Design review: a nanobody against a bacterial RidA family protein

Target sequence: MRVQFGDTVLLLISGTASVGPNGESLHPGDLRRQARRTFDNIKALLHSEAADWHDVVRTTVYLADMRDYDAFNEVRNAFYREETLIPFPASTCVEARLCRPDLLVEIEAMAVIPANRRA

Starting nanobody sequence: QVQLVESGGALVQPGGSLRLSCAASGFIYLIRLMRWYRQAPGKEREWVAGMRTDNGNTSYEDSVKGRFTISRDDARNTVYLQMNSLKPEDTAVYYCNVVAFREYWGQGTQVTVSS

This is the structural model for those sequences.
């Protein structure tokens, strides 16, 4: 979803998870691979809008089990290093029952870009 | 047309140094991030280092931090990877990756560290 305010666009990225191109769940039971896939899926959505992870200002993370937080955070920090994000986006992480039992993490994001960003 | 041309791969002895270059040309979109990846035989491609082109921020994979340095020539859209204190485990094909509107990959350059 794009929302334009003057020369600024707010991108609202819906909750994203470890799903393939046909919507199938990937890496069931594997929190670390699911987290990495989720970050990569968000990256693809950002690129389709002429944005990237550097433009993300906030994420909200939903974990099926908060005992997975440390493993999730290791994957997140590695991904953020790979994208050379300094500083990291603001974040809230909470426990929630996800819509599919084989999904362990879901992330929504907000990005801010200039309205004249060319494709 | 977009081109990424890597150079500098060679056979070197352990403890030696090597500088890789990646020249980016034909880009009509703003280049946002320049990165190096590597792939050893039988392993997945892995990230090595990156540099944001807008603010110069850099990042490194833990096993290369302090030994490898990414830098760029601001005038020419060329990124370098200075590799010092090379070890046999650094043996891989090294790939340039550029993020603009989307990601672009170079062809790779072979680095072999062997006595």
């Amino acid at each position: 979803m794009r929302v334009q305010f003057g020369d600024t666009v707010l991108l609202l990225i819906s909750g994203t998870a470890s799903v393939g191109p046909n919507g199938e769940s990937l890496h069931p039971g594997d929190l670390r691979r699911q987290a990495r896939r989720t970050f990569d899926n968000i990256k693809a959505l950002l690129h389709s809008e002429a944005a990237d992870w550097h433009d993300v200002v906030r994420t909200t993370v939903y974990l099926a089990d908060m005992r997975d937080y440390d493993a999730f955070n290791e994957v997140r920090n590695a991904f953020y290093r790979e994208e050379t994000l300094i500083p990291f986006p603001a974040s809230t992480c909470v426990e929630a029952r996800l819509c599919r039992p084989d999904l362990l993490v879901e992330i929504e994001a907000m990005a801010v870009i200039p309205a004249n960003r060319r494709a | 047309q977009v081109q990424l041309v890597e150079s500098g791969g060679a056979l070197v002895q352990p403890g030696g140094s090597l500088r890789l270059s990646c020249a980016a040309s034909g880009f009509i979109y703003l280049i946002r991030l320049m990165r190096w990846y590597r792939q050893a035989p039988g392993k997945e491609r892995e990230w090595v280092a990156g540099m944001r082109t807008d603010n110069g921020n850099t990042s490194y994979e833990d096993s290369v931090k302090g030994r490898f340095t990414i830098s760029r020539d601001d005038a020419r859209n060329t990124v370098y990877l200075q590799m010092n204190s090379l070890k046999p485990e650094d043996t891989a094909v090294y790939y340039c990756n550029v993020v603009a509107f989307r990601e672009y990959w170079g062809q790779g350059t072979q680095v072999t560290v062997s006595s």

The site on this RidA family protein spans helices and loops and is rich in charge, with acidic D52, D55, E82 and E83 and basic K43, R81 and R117. The starting binder meets it with all three CDR loops and part of its framework: binder Y37 and W47 lie against target E82, and binder D62 pairs with target R81.

Residues are numbered sequentially along each chain, not by an antibody scheme, and every mutation is in the binder. All structures and binding effects are computed predictions, with no experimental measurements behind them. Each step modifies the current lead, initially the starting nanobody.

Step 1. F101Y adds a hydroxyl to the CDR3 ring that rests against target A119. Introducing it keeps predicted affinity about the same, and the lead is unchanged. The tyrosine cannot be placed reliably, but its hydroxyl appears to offer no net benefit here.

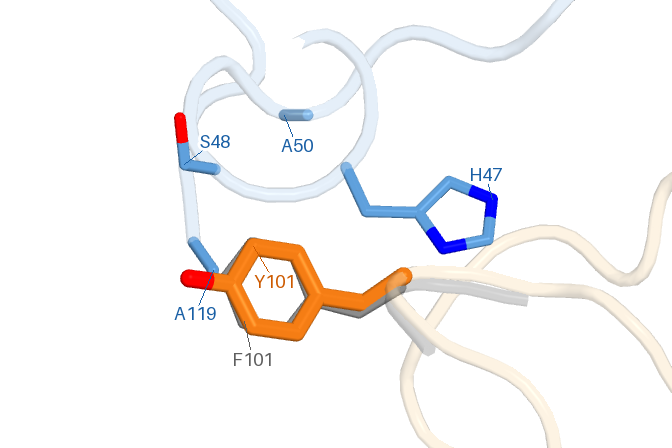
F101Y beside target H47, A50 and A119, with the old side chain gray, the new one orange and target residues blue. In every panel, a dashed line is a polar contact in that particular model; the discussion ignores those that don't recur across predictions.

Step 2. Y29L in CDR1 and F101W in CDR3 change the rings that contact target A119. With both, the modelled complex seems more loosely bound, and they are dropped. Neither new side chain has a dependable position, and the cost could come from either.

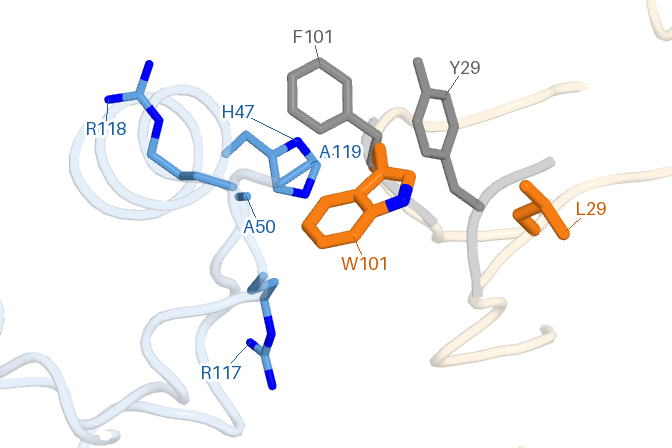
F101W and Y29L with target H47, A50, R117 and A119.

Step 3. G50Y and R52K alter CDR2. The glycine only grazes target T84, while the arginine forms a salt bridge with target D52, lies against H54 and T84, and hydrogen-bonds to the E83 backbone. Predicted affinity comes out lower, so the lead stands. The new contacts are uncertain. Lysine may fail to reproduce the contacts of arginine's broad, flat tip, or tyrosine may crowd the interface.

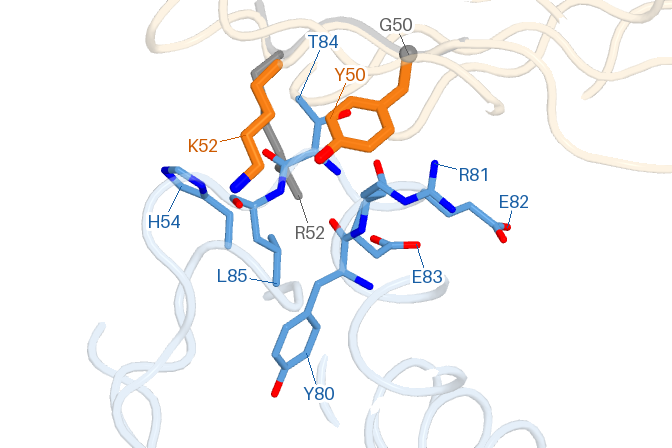
R52K and G50Y laid onto the earlier design's pose, near target H54, E83 and T84.

Step 4. R32E, S59T and F101D are made together. Binder R32 forms salt bridges with target D52 and D55, binder S59 hydrogen-bonds to target T84 and the R81 backbone, and binder F101 touches target A119. If these mutations are applied, binding is expected to go down, and none is kept. No trustworthy geometry emerges, though a glutamate facing the target's aspartates is a plausible liability.

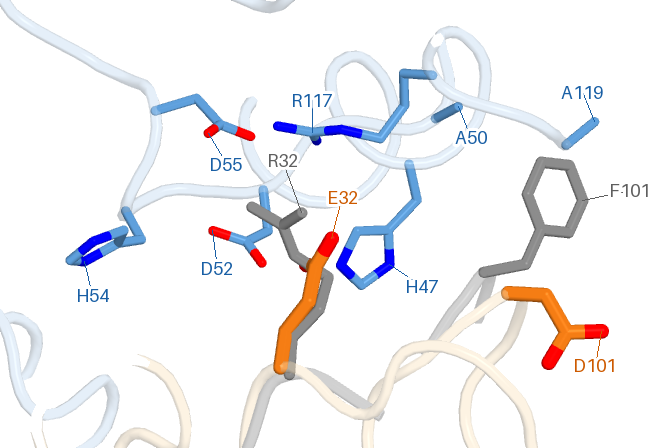
R32E and F101D laid onto the earlier design's pose, with target D52, D55, R117 and A119.

Step 5. L33H, S59H and V99Q change one residue in each CDR. The leucine sits against target E83, the serine bonds to target R81 and T84, and the valine brushes target H47. Versus the current lead, the variant is predicted to bind worse and is set aside. Its contacts are unresolved; histidine may be too large for the niche that serine occupies.

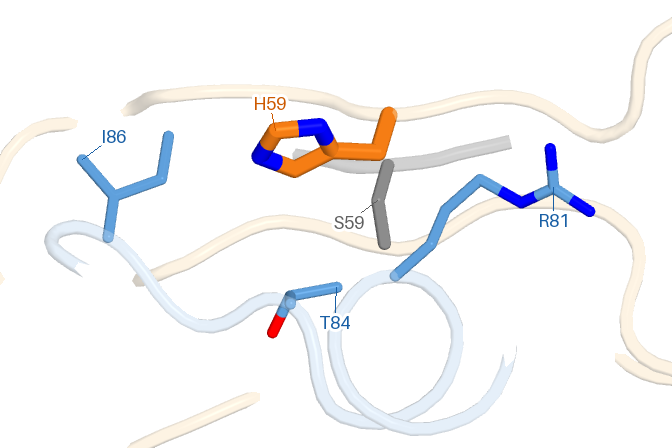
S59H with target R81, T84 and I86.

Step 6. R32T, L33H and E103Q replace the arginine paired with target D52 and D55, the leucine against target E83, and the CDR3 glutamate paired with target K43. Where these are made, computed affinity slips, and the lead stays. The replacements cannot be positioned with confidence, but neutralizing salt-bridging residues is a likely cost on so charged a surface.

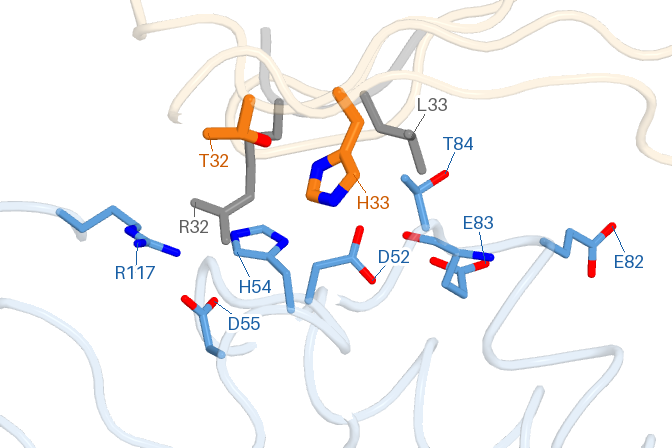
R32T and L33H near target D52, D55 and E83.

Step 7. R35S, T58N and F101Y come next. Binder R35 in CDR1 pairs with target E83 while lying near the like-charged K43; the threonine skims target T84, and the phenylalanine meets target A119. Introducing the three lowers predicted affinity, so they are discarded. The structure is uncertain, but F101Y alone is about neutral in step 1, which points toward the other mutations, perhaps the removal of the arginine's salt bridge.

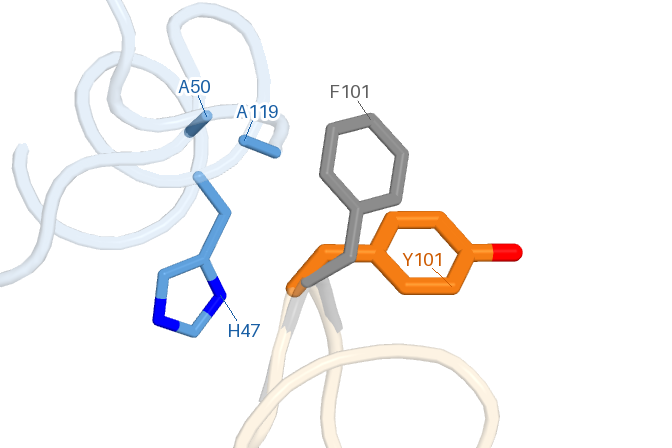
F101Y with target H47, A50 and A119.

Step 8. F101E puts an acid in place of the ring on target A119, and E103D shortens the acid paired with target K43. With both, the modelled complex seems more tightly bound, and this becomes the current lead. Binder D103 keeps the salt bridge, while E101 only grazes target H47. Elsewhere, binder R35 gains a hydrogen bond to the target E82 backbone, and binder R32 loses its bridge to target D52. These contacts do not clearly explain the gain, though extra negative charge on CDR3 may suit the basic target residues nearby.

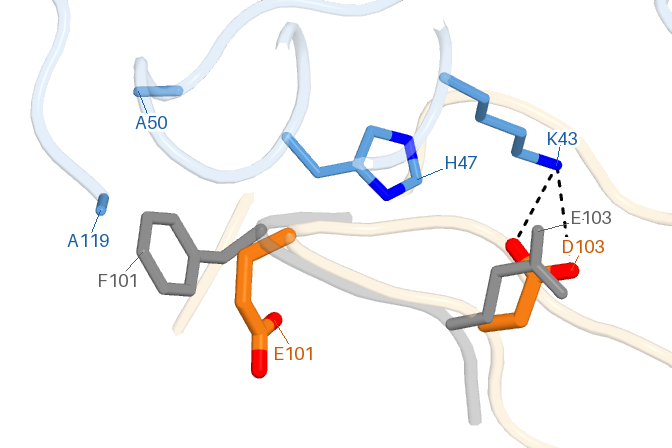
E103D and F101E with target K43, H47, A50 and A119.

Step 9. Y29D replaces the ring on target A119, while G50I and T58V put branched hydrophobic side chains at CDR2 positions that lightly touch target T84. Predicted affinity comes out far lower, and none is retained. There is no reliable view of the new contacts. As in step 3, position 50 may lack room for a large side chain.

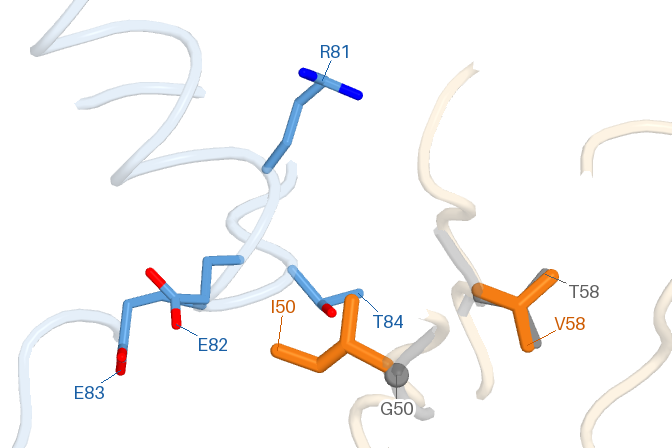
G50I and T58V laid onto the earlier design's pose, beside target R81, E82, E83 and T84.

Step 10. L33A trims the leucine against target E83, G50R enlarges the glycine near target T84, and S59F replaces the serine bonded to target R81 and T84. If all three are applied, binding is expected to fall sharply, so the lead holds. The arrangement is unresolved, but phenylalanine cannot make serine's side-chain hydrogen bonds, and the added bulk may obstruct CDR2.

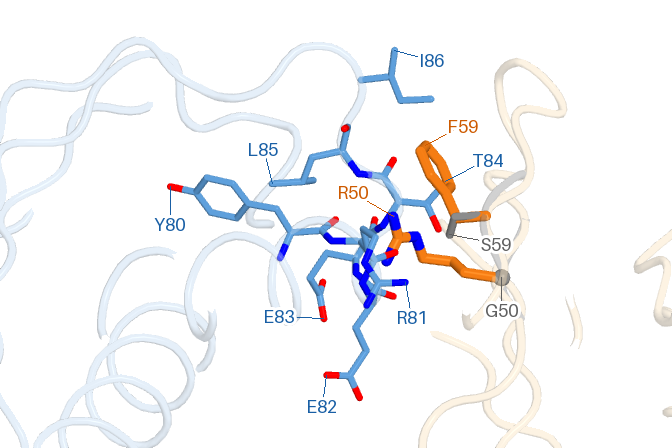
G50R and S59F laid onto the earlier design's pose, near target R81, E83, T84 and I86.

Step 11. R35K, R102Y and D103K are combined. Binder R35 engages target E83 and the E82 backbone, binder R102 brushes target H47, and binder D103 pairs with target K43. Versus the current lead, this variant is predicted to bind far worse and is dropped. Its side chains cannot be located reliably, though turning the partner of target K43 into another lysine probably exchanges attraction for repulsion.

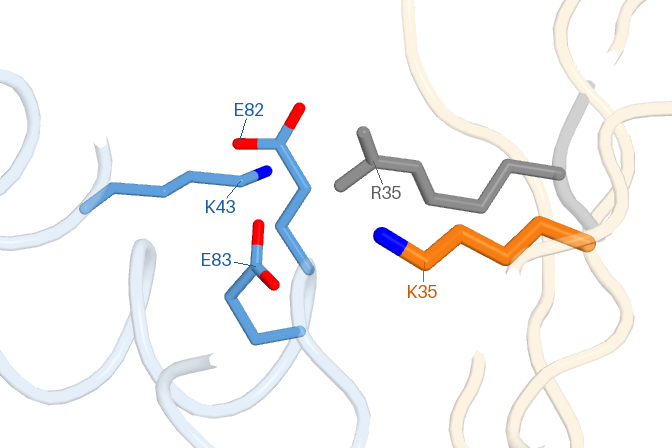
R35K with target K43, E82 and E83.

Step 12. E101Y alone replaces the glutamate that just reaches target H47. Where it is made, computed affinity slips, so the glutamate stays. The tyrosine nevertheless rests against target A50 and hydrogen-bonds through its backbone to target H47. Direct contacts therefore do not explain the loss; CDR3 may be missing a longer-range benefit of the negative charge.

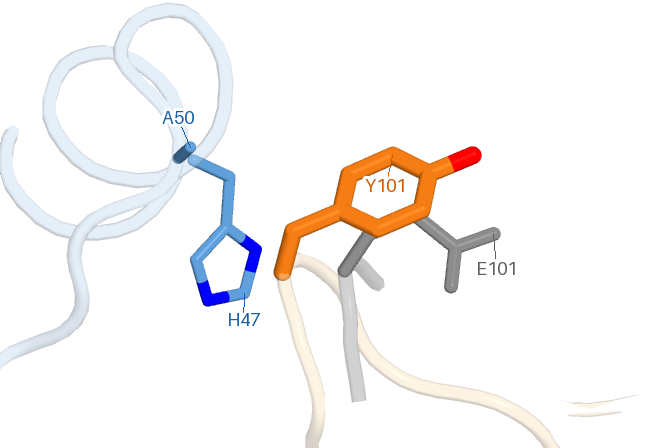
E101Y beside target H47 and A50.

Step 13. D54E lengthens a CDR2 acid with no stable target contact, N57D charges the residue lying on target I86, and E101F puts a ring near target H47. Introducing them lowers predicted affinity greatly, and the lead is unchanged. The new contacts are unknown. Removing CDR3 charge may contribute, as in step 12, but the three effects cannot be separated.

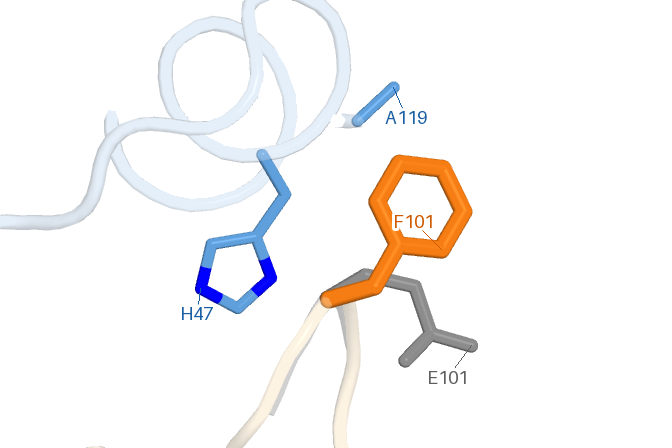
E101F with target H47 and A119.

Step 14. Y29E and R35D put acids into CDR1, replacing the ring on target A119 and the arginine that holds target E82 and E83. With this pair, the modelled complex seems much more loosely bound, and both are rejected. Although the geometry is uncertain, an aspartate at position 35 would be expected to repel those target glutamates.

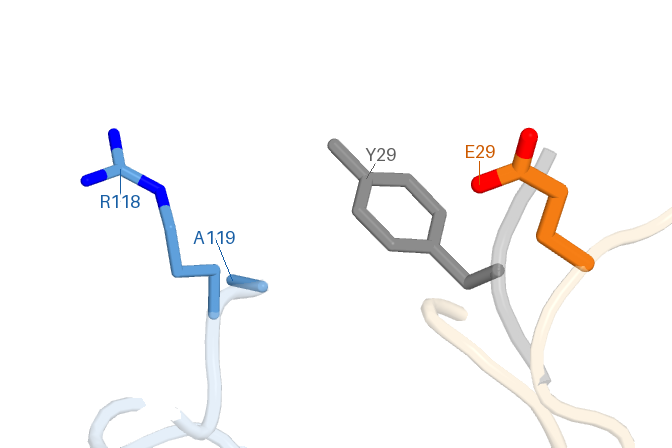
Y29E laid onto the earlier design's pose, near target R118 and A119.

Step 15. N57D, V99D and E101Y change the asparagine on target I86, the valine loosely adjoining target K43, H47 and D52, and the glutamate near target H47. Predicted affinity comes out higher, and all three enter the current lead. Binder D57 stays on target I86. Binder D99 forms a salt bridge with target K43 and a hydrogen bond to H47, despite lying near the acidic E83. Binder Y101 contacts target A50 and A51 and hydrogen-bonds to R117 and, through its own backbone, to H47. Binder R32 regains its bridge to target D52, while binder R52 loses its bond to the target E83 backbone. V99D is a plausible driver, perhaps supplying the negative charge that frees position 101 to hold a ring, but it is not tested alone.

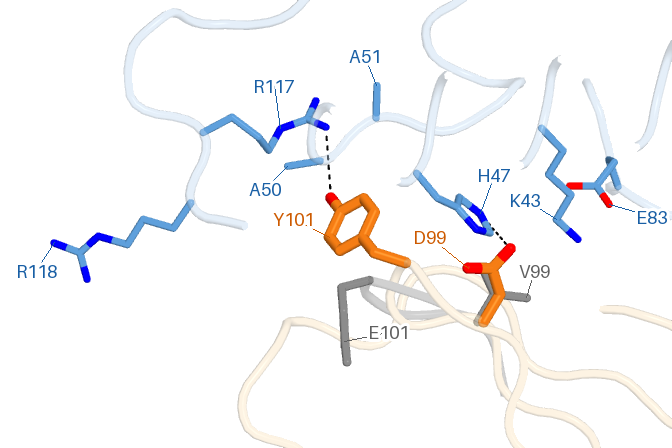
E101Y and V99D among target K43, H47, A50, A51, E83 and R117.

Step 16. Y29F removes the hydroxyl from a ring that touches target A119 and bonds to its backbone, T53I changes a CDR2 residue without a lasting contact, and D103E lengthens the acid paired with target K43. If these are applied, binding is expected to go up, and all are carried forward. Binder E103 keeps the salt bridge and also packs against target K43, though it nears target E83. Binder F29 and I53 make no consistent contact, while binder Y101 now reaches target A119. Closer CDR3 packing may help, but no single mutation can be credited.

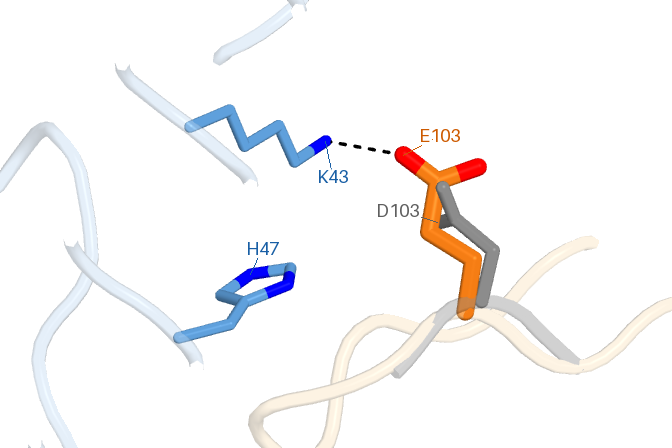
D103E with target K43 and H47.

Step 17. R32F and D99S replace the arginine paired with target D52 and D55 and the aspartate bonded to target K43 and H47. Versus the current lead, the variant is predicted to bind far worse and is not kept. Binder F32 lies against target H47, A51 and D52, and binder S99 hydrogen-bonds to target K43. The binder's A100 backbone gains a bond to target H47, but its Y101 loses target A51 and R117. Packing and neutral hydrogen bonds seem poor substitutes for the lost salt bridges.

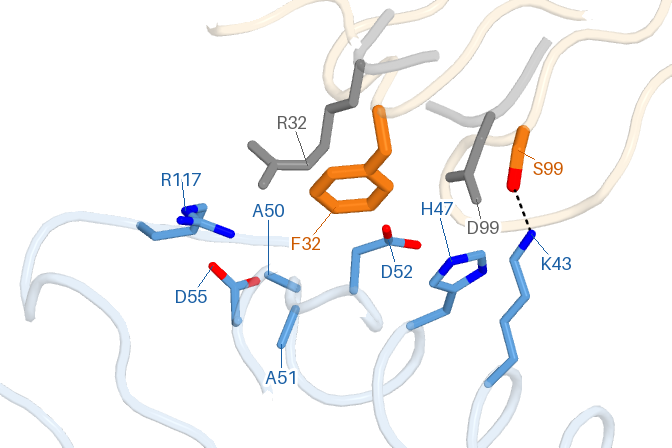
R32F and D99S with target K43, H47, A51, D52 and D55.

Step 18. R32Q alone neutralizes the arginine that bridges to target D52 and D55 near the like-charged R117. Where it is made, computed affinity slips, and the arginine is retained. Glutamine only skims target D52 and H54, although binder Y101 adds packing against target H47. Attraction to the aspartates apparently outweighs any repulsion from target R117.

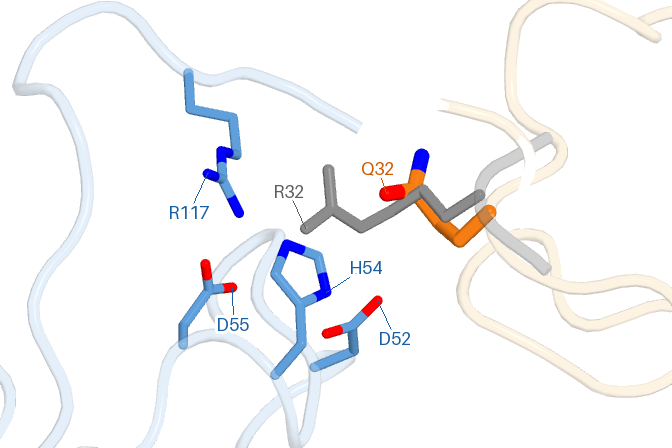
R32Q near target D52, H54, D55 and R117.

Step 19. Y101F removes the hydroxyl from the ring that lies on target A50, A51 and A119 and hydrogen-bonds to R117. Introducing it raises predicted affinity, making this the current lead. Phenylalanine keeps the alanine contacts and gives up the hydrogen bond. No new contact explains the gain; the bond may not have repaid the cost of taking the hydroxyl out of water.

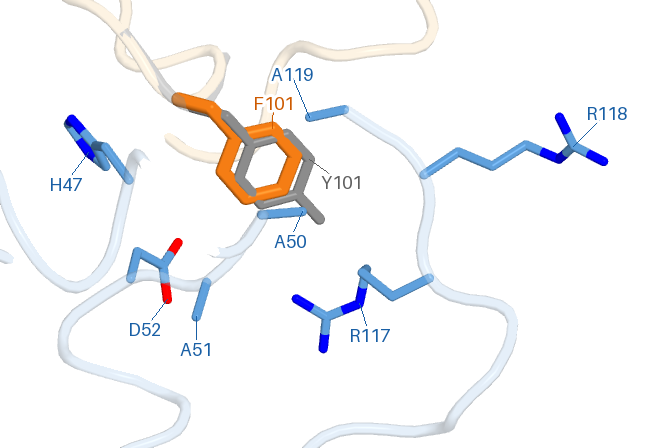
Y101F with target A50, A51, R117 and A119.

The best design overall is the lead from step 19: QVQLVESGGALVQPGGSLRLSCAASGFIFLIRLMRWYRQAPGKEREWVAGMRIDNGDTSYEDSVKGRFTISRDDARNTVYLQMNSLKPEDTAVYYCNVDAFREYWGQGTQVTVSS

It is predicted to bind far better than the starting nanobody, and its interface is modelled with confidence. It descends through steps 8, 15, 16 and 19. Because positions 101 and 103 return to their original residues, its net mutations are Y29F, T53I, N57D and V99D.

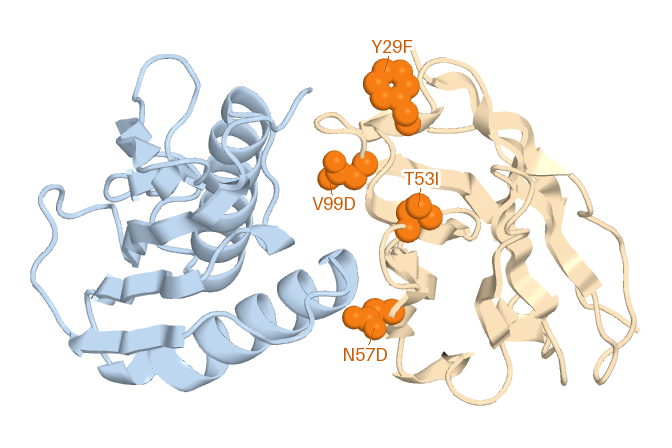
The whole final complex, with the target pale blue, the binder pale orange and side chains that differ from the start as orange spheres.

Against this target, the predictions favor charges matched patch by patch. Binder arginines serve the acidic residues: position 32 pairs with target D52 and D55, position 52 with target D52, and position 35 with target E83. Of these, only R32 is supported by a single mutation. In CDR3, the predictions favor acids at 99 and 103 facing target K43, with the aspartate at 99 also bonding to target H47. With those in place, phenylalanine is preferred to tyrosine at 101, over the small nonpolar patch of target A50, A51 and A119. That choice depends on context, since glutamate outperforms tyrosine while position 99 is still valine.

The favored design also keeps leucine at 33 against target E83, a small hydrogen-bonding serine at 59 beside target R81 and T84, and glycine at 50. Binder L30 and D57 rest on target A119 and I86, respectively, and the unmutated framework residues Y37, W47 and D62 hold the target's R81 and E82 region. The predictions argue against neutralizing or reversing the paired charges, and against bulk at binder positions 50 and 59, though most of that evidence comes from combined mutations.